Researcher: A helix-borne tryptophan stands out at this site on a polyketide cyclase from Micrococcales, and the binder is a nanobody.

The target sequence is: MSETRHVTTIIDRPAAEVYDFVRDPQNLPRWAAGLGGTDVQHEVEQWSMNTPMGRVLISFVPENPYGVLDHSVTLPTGESTLNPMRVISVDDQRSEVIFSLRRAAMSEDEFEADAEAVAEDLAELTEILEKH

The starting nanobody, numbered sequentially rather than by an antibody scheme, is: QVQLVESGGGMVQPGGSLRLSCAASGFTFSDSTMSWVRRAPGKGPEWVSDIRRKGGEEWYADSVKGRFTISRDNAKNTLYLQMNSLKPEDTALYYCARPRYIWGIKILHWGQGTQVTVSS

Predicted complex (target, then binder):
């Protein structure tokens, strides 16, 4: 079993609002800078967008009332990863977002760099949502 | 800043040898698996060889087995590719590469490359 890092942020918005924003792949280019996506398109079974790594496929788990935002990103090579993700309520006006990153075959430096990039993306998500 | 700088390319006759080097900086070289990748004119990238962080486990594409040897010097942050018995089909731009991860997805980061040309 590989090490897991839970990268989190507190957002001063209700969980439903956060869930609806994150779940919509059209919002990814606004906050997920690590992916660098543009030109989000709806495919038959999933979504796609242009990135520096090529045109990638994005798939969220089906809509649910439990705040589950697990998603997969698939490269044009077919290489794919699943990132567990949750939004949970802190109270009626605040939420916690949890992005779970698996170390897998990463070196310590690689894992820390990816975790930091995820944290920067979550910070951007927080800023966007709290401006409303 | 991660930097990968390849060198040692050049022009050589069929049957000749070259040794490529890659100077690495901006990451903990000794913790990283390293790769050589090549791109022949008009073609996409082709994997050549991998070496694990401490050496001792090396893998090669079938097209180069027995002719190429990957090695590393972790004290000098340097990756090497010894290329023997070179053939015209080995002509390519050779890149040193390391894995990088974005949202858990493995992506190769590579340098500018060094040209190897094998011709009579």
């Amino acid at each position: 079993m590989s090490e897991t890092r839970h990268v989190t942020t507190i957002i001063d918005r209700p969980a439903a609002e956060v869930y609806d924003f994150v779940r919509d792949p059209q919002n990814l280019p606004r906050w997920a800078a690590g992916l660098g996506g543009t030109d989000v398109q709806h495919e038959v079974e999933q979504w796609s967008m242009n990135t520096p790594m090529g045109r990638v496929l994005i798939s969220f788990v089906p809509e649910n009332p439990y705040g589950v935002l697990d998603h997969s990103v698939t490269l044009p090579t077919g290489e794919s990863t699943l990132n567990p993700m949750r939004v949970i309520s802190v109270d009626d006006q605040r939420s916690e977002v949890i992005f779970s990153l698996r170390r897998a075959a990463m070196s310590e430096d690689e894992f820390e760099a990816d975790a930091e990039a995820v944290a920067e993306d979550l910070a951007e998500l927080t800023e966007i949502l709290e401006k409303h | 800043q991660v930097q990968l700088v390849e060198s040692g390319g050049g022009m050589v006759q069929p049957g000749g040898s070259l040794r490529l080097s890659c100077a690495a900086s901006g990451f903990t070289f000794s913790d990283s698996t390293m790769s050589w990748v090549r791109r022949a004119p008009g073609k996409g990238p082709e994997w050549v060889s991998d070496i694990r962080r401490k050496g001792g486990e090396e893998w090669y594409a079938d097209s180069v087995k027995g002719r190429f040897t990957i090695s590393r010097d972790n004290a000098k942050n340097t990756l090497y590719l010894q290329m023997n018995s070179l053939k015209p089909e080995d002509t390519a731009l050779y890149y040193c590469a390391r894995p990088r991860y974005i949202w858990g997805i493995k992506i190769l980061h590579w340098g500018q490359g060094t040209q190897v040309t094998v011709s009579s």

How do they meet?

Modeller: Every structure and effect on binding here is a prediction from a model's assessment of the interface, not a measurement. In the binder's CDR3 loop, Trp103 nestles against target Trp31, Ala32, Leu35, His71 and Phe99. Binder Ile102, Ile105 and Ile107 cover nearby nonpolar residues.

Researcher: What does p.Thr28Arg/p.Tyr101Phe do to the binder?

Modeller: It is computed to be unfavorable. In CDR1, Thr28's backbone hydrogen-bonds to target Asp109, while Tyr101 in CDR3 rests on target Met106, Glu110 and Asp114. The mutant cannot be placed reliably, so its contacts offer no explanation.

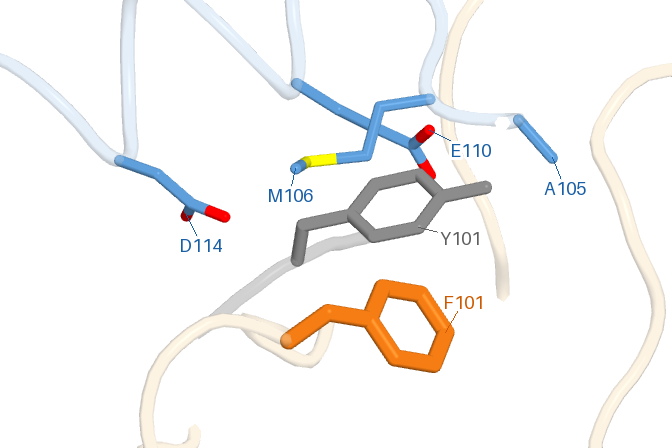
Binder p.Tyr101Phe is shown near target Met106, Glu110 and Asp114, with the old side chain gray, the new one orange and target residues blue. Each close-up shows one of several predicted models, with close polar atoms joined by dashes; the text goes by what most predictions agree on, which may be fewer bonds.

Researcher: And p.Arg53Ser/p.Lys54Asp/p.Gly55Asp/p.Lys106Arg?

Modeller: This mutant is favored by the calculation and becomes the parent sequence, on which swaps are then made and judged. Previously, CDR2 positions 53 to 55 have no lasting contact. Now Asp54 forms a salt bridge with target Arg103, leans on target Ser107 and hydrogen-bonds to the backbone of target Glu108. Ser53 grazes target Ser107, Asp55 stays free, and Arg106 remains peripheral. CDR1 also gains contacts through Asp31 and Thr33. Charge pairing plausibly helps, though the swaps share the credit.

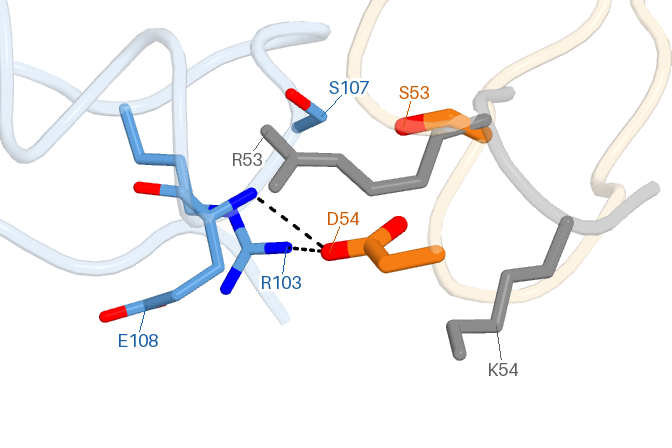
Binder p.Lys54Asp and p.Arg53Ser appear beside target Arg103, Ser107 and Glu108, with the old binder laid onto the new pose.

Researcher: How about p.Ile102Tyr/p.Gly104Arg in CDR3?

Modeller: The pair is disfavored by the calculation. In the parent sequence, Ile102 lies against target Gly34 and Leu35, and Gly104's backbone hydrogen-bonds to target Asp114. Larger side chains may crowd this stretch, but no trustworthy pose emerges to show it.

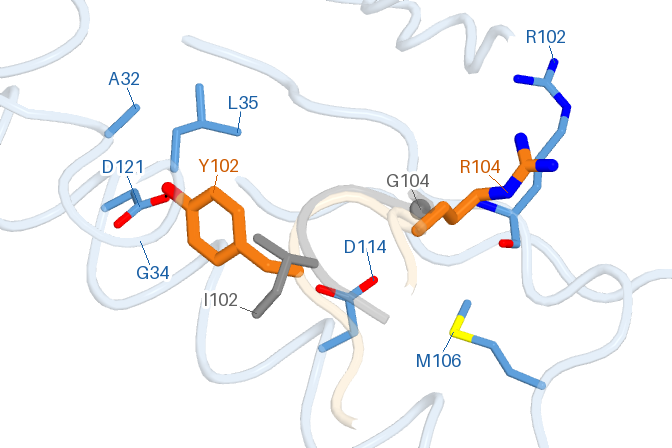
Binder p.Ile102Tyr/p.Gly104Arg is drawn with target Gly34, Leu35 and Asp114.

Researcher: What comes of p.Thr33Arg/p.Asp54Ile/p.Tyr101Glu/p.Ile102Tyr?

Modeller: That is computed to be strongly unfavorable, and its placement is uncertain. Isoleucine cannot keep Asp54's salt bridge, and Glu101 would bring negative charge toward target Glu110 and Asp114. Both are plausible costs, neither isolated here.

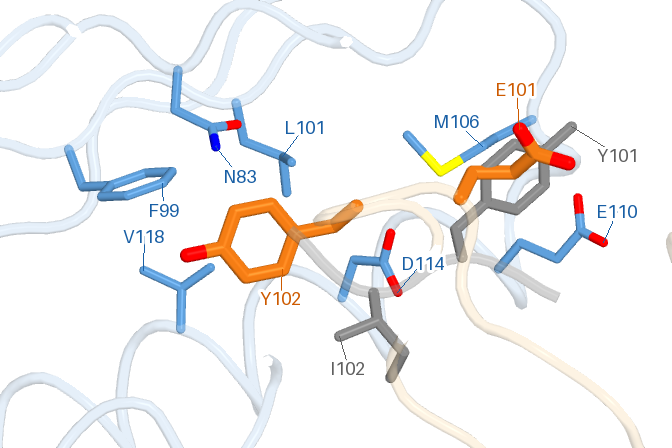
Binder p.Ile102Tyr and p.Tyr101Glu are shown with target Phe99, Met106, Glu110 and Asp114.

Researcher: What about p.Thr33Ser/p.Pro99Ile?

Modeller: The combination is computed to be favorable and joins the parent sequence. Ser33 keeps threonine's backbone hydrogen bond to target Glu110 and adds one from its side chain. Ile99 in CDR3 only brushes that glutamate, as proline does. Ser53 gains a hydrogen bond to target Ser107, although Asp31 loses its hold on target Ser107 and Asp109, and Tyr101 leaves target Asp114. The new bonds may outweigh those losses.

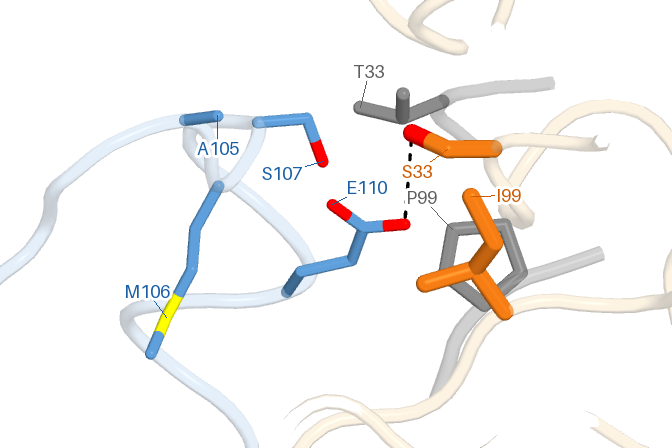
Binder p.Thr33Ser/p.Pro99Ile appears near target Met106, Ser107 and Glu110.

Researcher: How does p.Asp31Thr compare?

Modeller: It is computed to be about neutral, so Asp31 stays. Threonine replaces a like-charge approach to target Asp109 with packing, which apparently is not enough to matter.

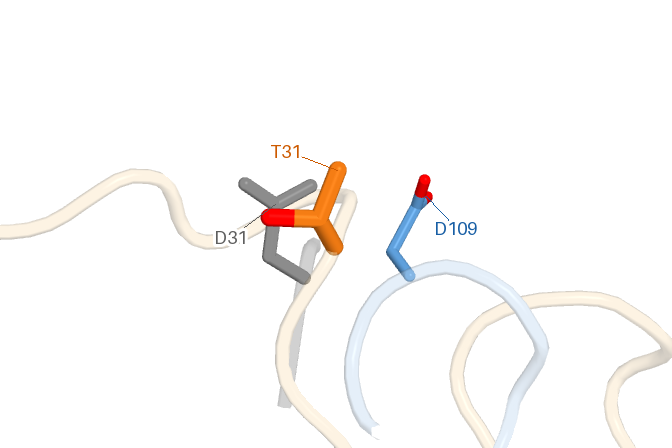
Binder p.Asp31Thr is shown beside target Asp109.

Researcher: And p.Ser33Asp/p.Arg106Lys?

Modeller: This mutant is disfavored by the calculation. Asp33 hydrogen-bonds to target Ser107 but gives up serine's bonds to target Glu110, while still lying against that acid. Repulsion is a reasonable suspect. Lys106, like arginine, only skims target Leu75 and Glu79, though its effect cannot be separated.

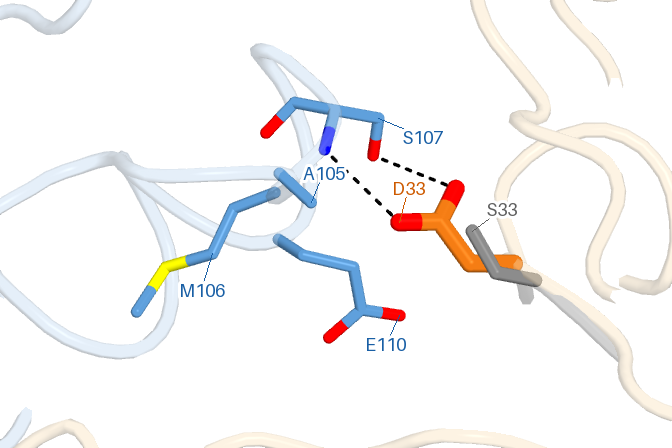
Binder p.Ser33Asp is drawn with target Ser107 and Glu110.

Researcher: What does p.Asp31Lys give?

Modeller: The swap is favored by the calculation and is carried forward. Lys31 settles against target Asp109. Threonine does that too without a gain, so I infer that positive charge suits this acidic patch, although no salt bridge appears.

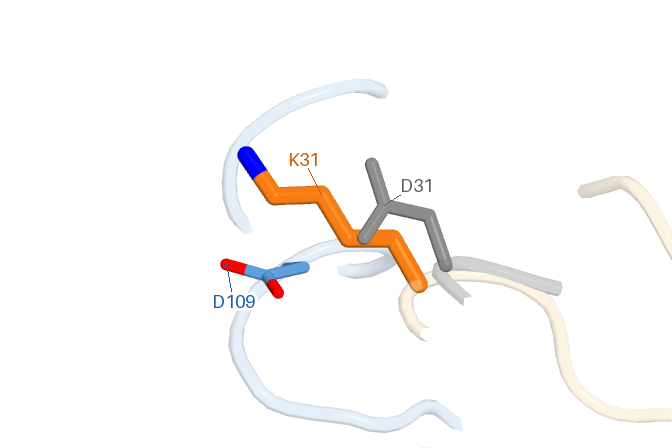
Binder p.Asp31Lys is shown beside target Asp109.

Researcher: How does p.Ser53Arg fare?

Modeller: Restoring arginine is computed to be highly unfavorable. It still hydrogen-bonds to target Ser107 and also presses against it, but neighboring Asp54 loses its own packing there and its salt bridge with target Arg103. The long side chain probably displaces its neighbor.

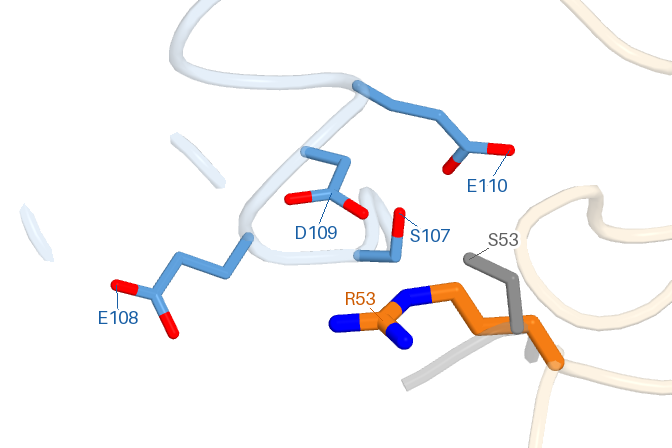
Binder p.Ser53Arg appears with target Ser107, Glu108, Asp109 and Glu110.

Researcher: And p.Arg52Asn/p.Ile102Val?

Modeller: Together they are computed to be unfavorable. In CDR2, Asn52 retains arginine's hydrogen bond to the backbone of target Ala105 and its contact with target Ser107. Val102 keeps target Gly34 and adds target Leu35. The contacts do not explain this result.

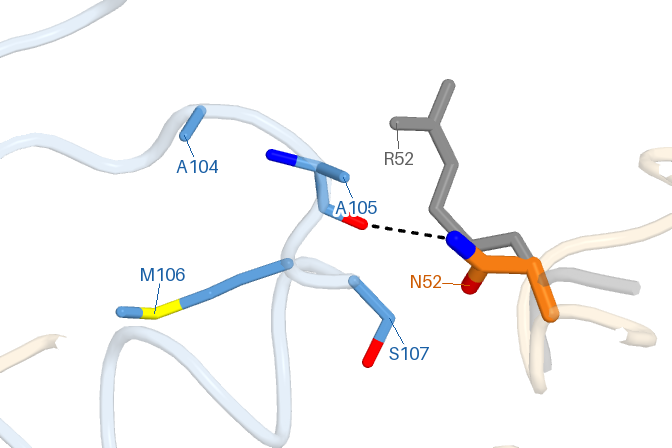
Binder p.Arg52Asn is drawn along target Ala104 to Ser107.

Researcher: What happens with p.Asp54Lys/p.Ile107Leu?

Modeller: They are heavily disfavored by the calculation. Lys54 forfeits aspartate's interactions and merely grazes target Glu108, while Ser53 loses its hydrogen bond. Leu107 sits on target Met53 just as isoleucine does, so charge reversal near target Arg103 seems the likelier cause.

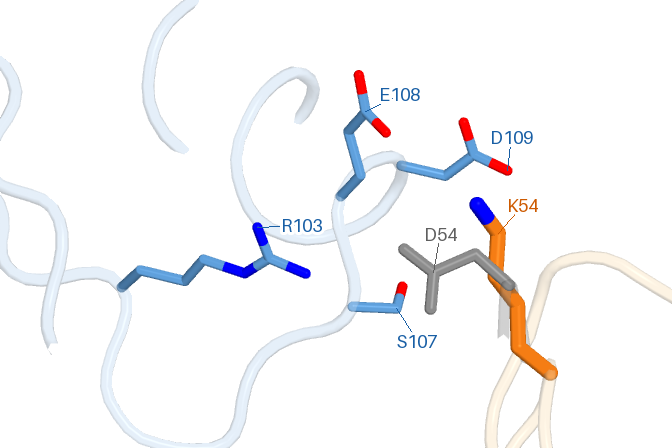
Binder p.Asp54Lys is shown with target Arg103, Ser107 and Glu108.

Researcher: What about p.Ser33Asn?

Modeller: Asparagine is computed to be very unfavorable. Its side chain hydrogen-bonds to target Glu110, but the backbone bond disappears, and Lys31, Ser53 and Asp54 all lose contacts. Serine and threonine both keep that backbone bond, unlike aspartate and asparagine, suggesting that a compact hydroxyl side chain fits here.

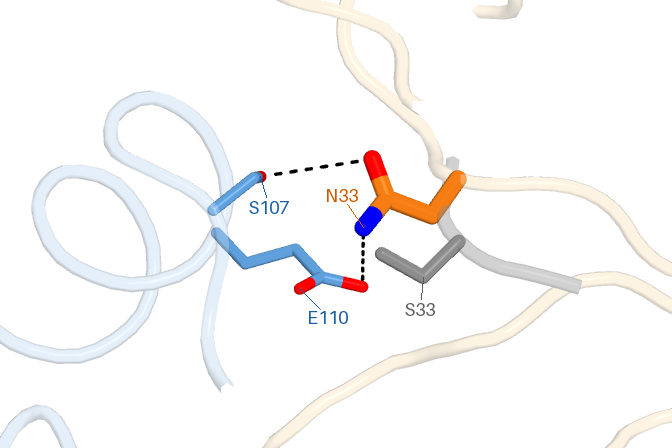
Binder p.Ser33Asn appears beside target Ser107 and Glu110.

Researcher: And p.Ser53Met?

Modeller: It is sharply disfavored by the calculation. Methionine lies against target Ser107 and Asp109 but lacks serine's hydrogen bond. Lys31 trades packing for a salt bridge with target Asp109, without rescuing the mutant. Taken with arginine, this suggests position 53 needs to be small.

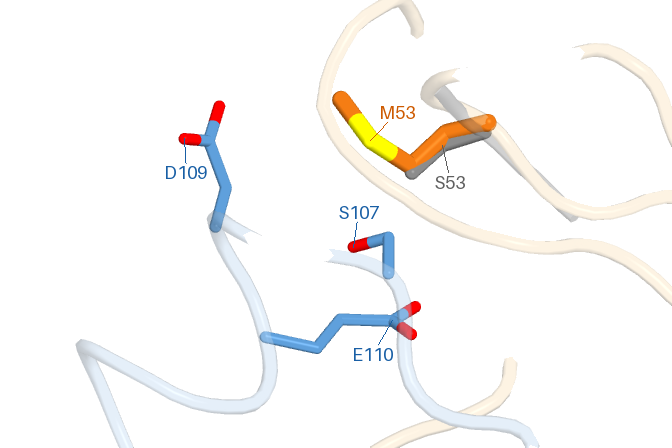
Binder p.Ser53Met is drawn with target Ser107, Asp109 and Glu110.

Researcher: How does p.Trp103Phe turn out?

Modeller: Phenylalanine is computed to be strongly unfavorable. It keeps target Leu35 and Phe99 and finds other neighbors, but loses target Trp31, Ala32 and His71, along with hydrogen bonds to target Asn83 and Asp121. The pocket seems to need tryptophan's larger ring and its NH donor.

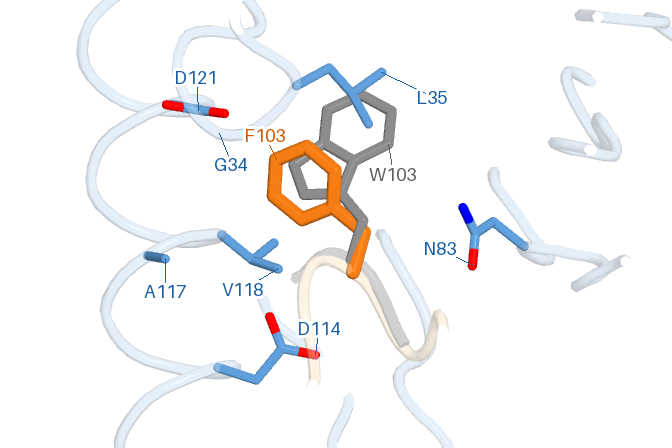
Binder p.Trp103Phe is shown among target Leu35, Asn83, Asp114, Val118 and Asp121.

Researcher: What of p.Arg52Lys/p.Asp54Tyr/p.Tyr101Arg/p.Gly104Ser?

Modeller: This mutant is disfavored by the calculation by a wide margin. All four original residues engage the target, across CDR2 and CDR3. With no dependable pose for their replacements, no single swap can be blamed.

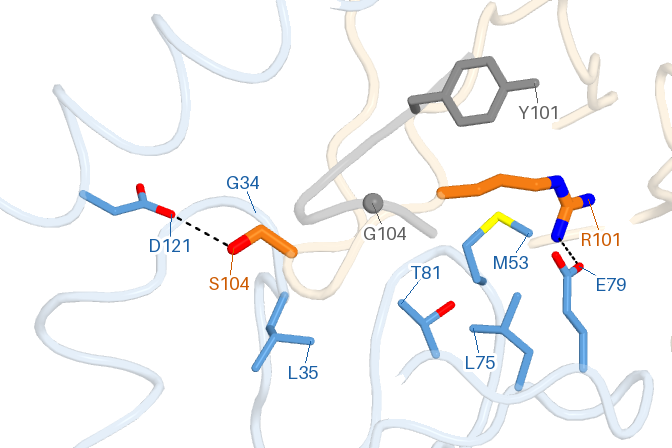
Binder p.Tyr101Arg and p.Gly104Ser appear with target Leu35, Met53, Leu75, Glu79 and Thr81.

Researcher: And p.Arg52Trp/p.Asp54Tyr?

Modeller: The pair is computed to be highly unfavorable, with no convincing placement. Arg52 and Asp54 normally hydrogen-bond to the target backbone. Bulky rings may fit poorly there, and tyrosine cannot supply the salt bridge to target Arg103.

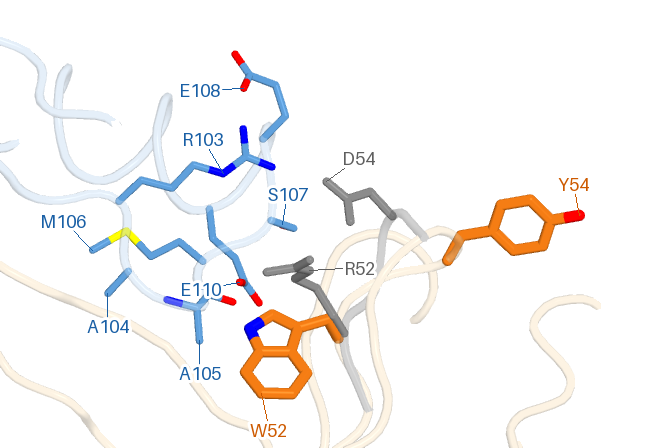
Binder p.Arg52Trp/p.Asp54Tyr is laid onto the earlier design's pose beside target Arg103, Ala105, Ser107 and Glu108.

Researcher: Which design is best overall?

Modeller: The one carrying p.Asp31Lys/p.Thr33Ser/p.Arg53Ser/p.Lys54Asp/p.Gly55Asp/p.Pro99Ile/p.Lys106Arg. It is computed to be far more favorable than the start, with a confidently predicted interface.

Its sequence is: QVQLVESGGGMVQPGGSLRLSCAASGFTFSKSSMSWVRRAPGKGPEWVSDIRSDDGEEWYADSVKGRFTISRDNAKNTLYLQMNSLKPEDTALYYCARIRYIWGIRILHWGQGTQVTVSS

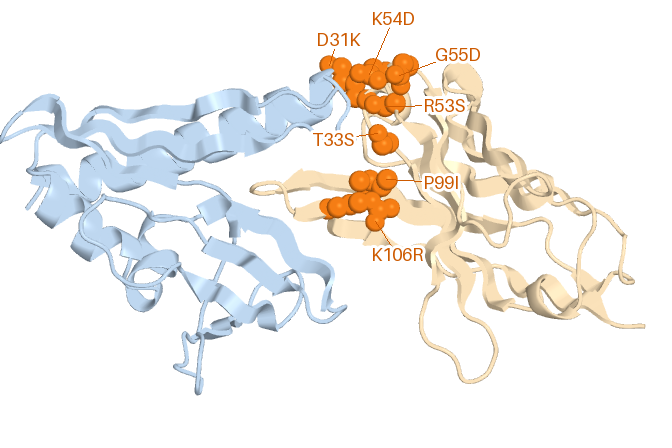
The whole final complex shows the target in pale blue and the binder in pale orange, with side chains that differ from the start as orange spheres.

Researcher: So what does this target want from a binder?

Modeller: The predictions favor a largely nonpolar CDR3 anchor paired with a polar grip from CDR1 and CDR2. The anchor is Trp103, supported by Tyr101, Gly104 and the isoleucines at 102, 105 and 107, though those supporting residues are never varied alone. The grip, on target Arg103 to Glu110, is best predicted with a positive Lys31, small hydroxyl side chains in Ser33 and Ser53, a retained Arg52, and an acidic Asp54 facing target Arg103. The predictions argue against shrinking Trp103, adding bulk at 53, placing aspartate or asparagine at 33, and combinations that remove the acid at 54.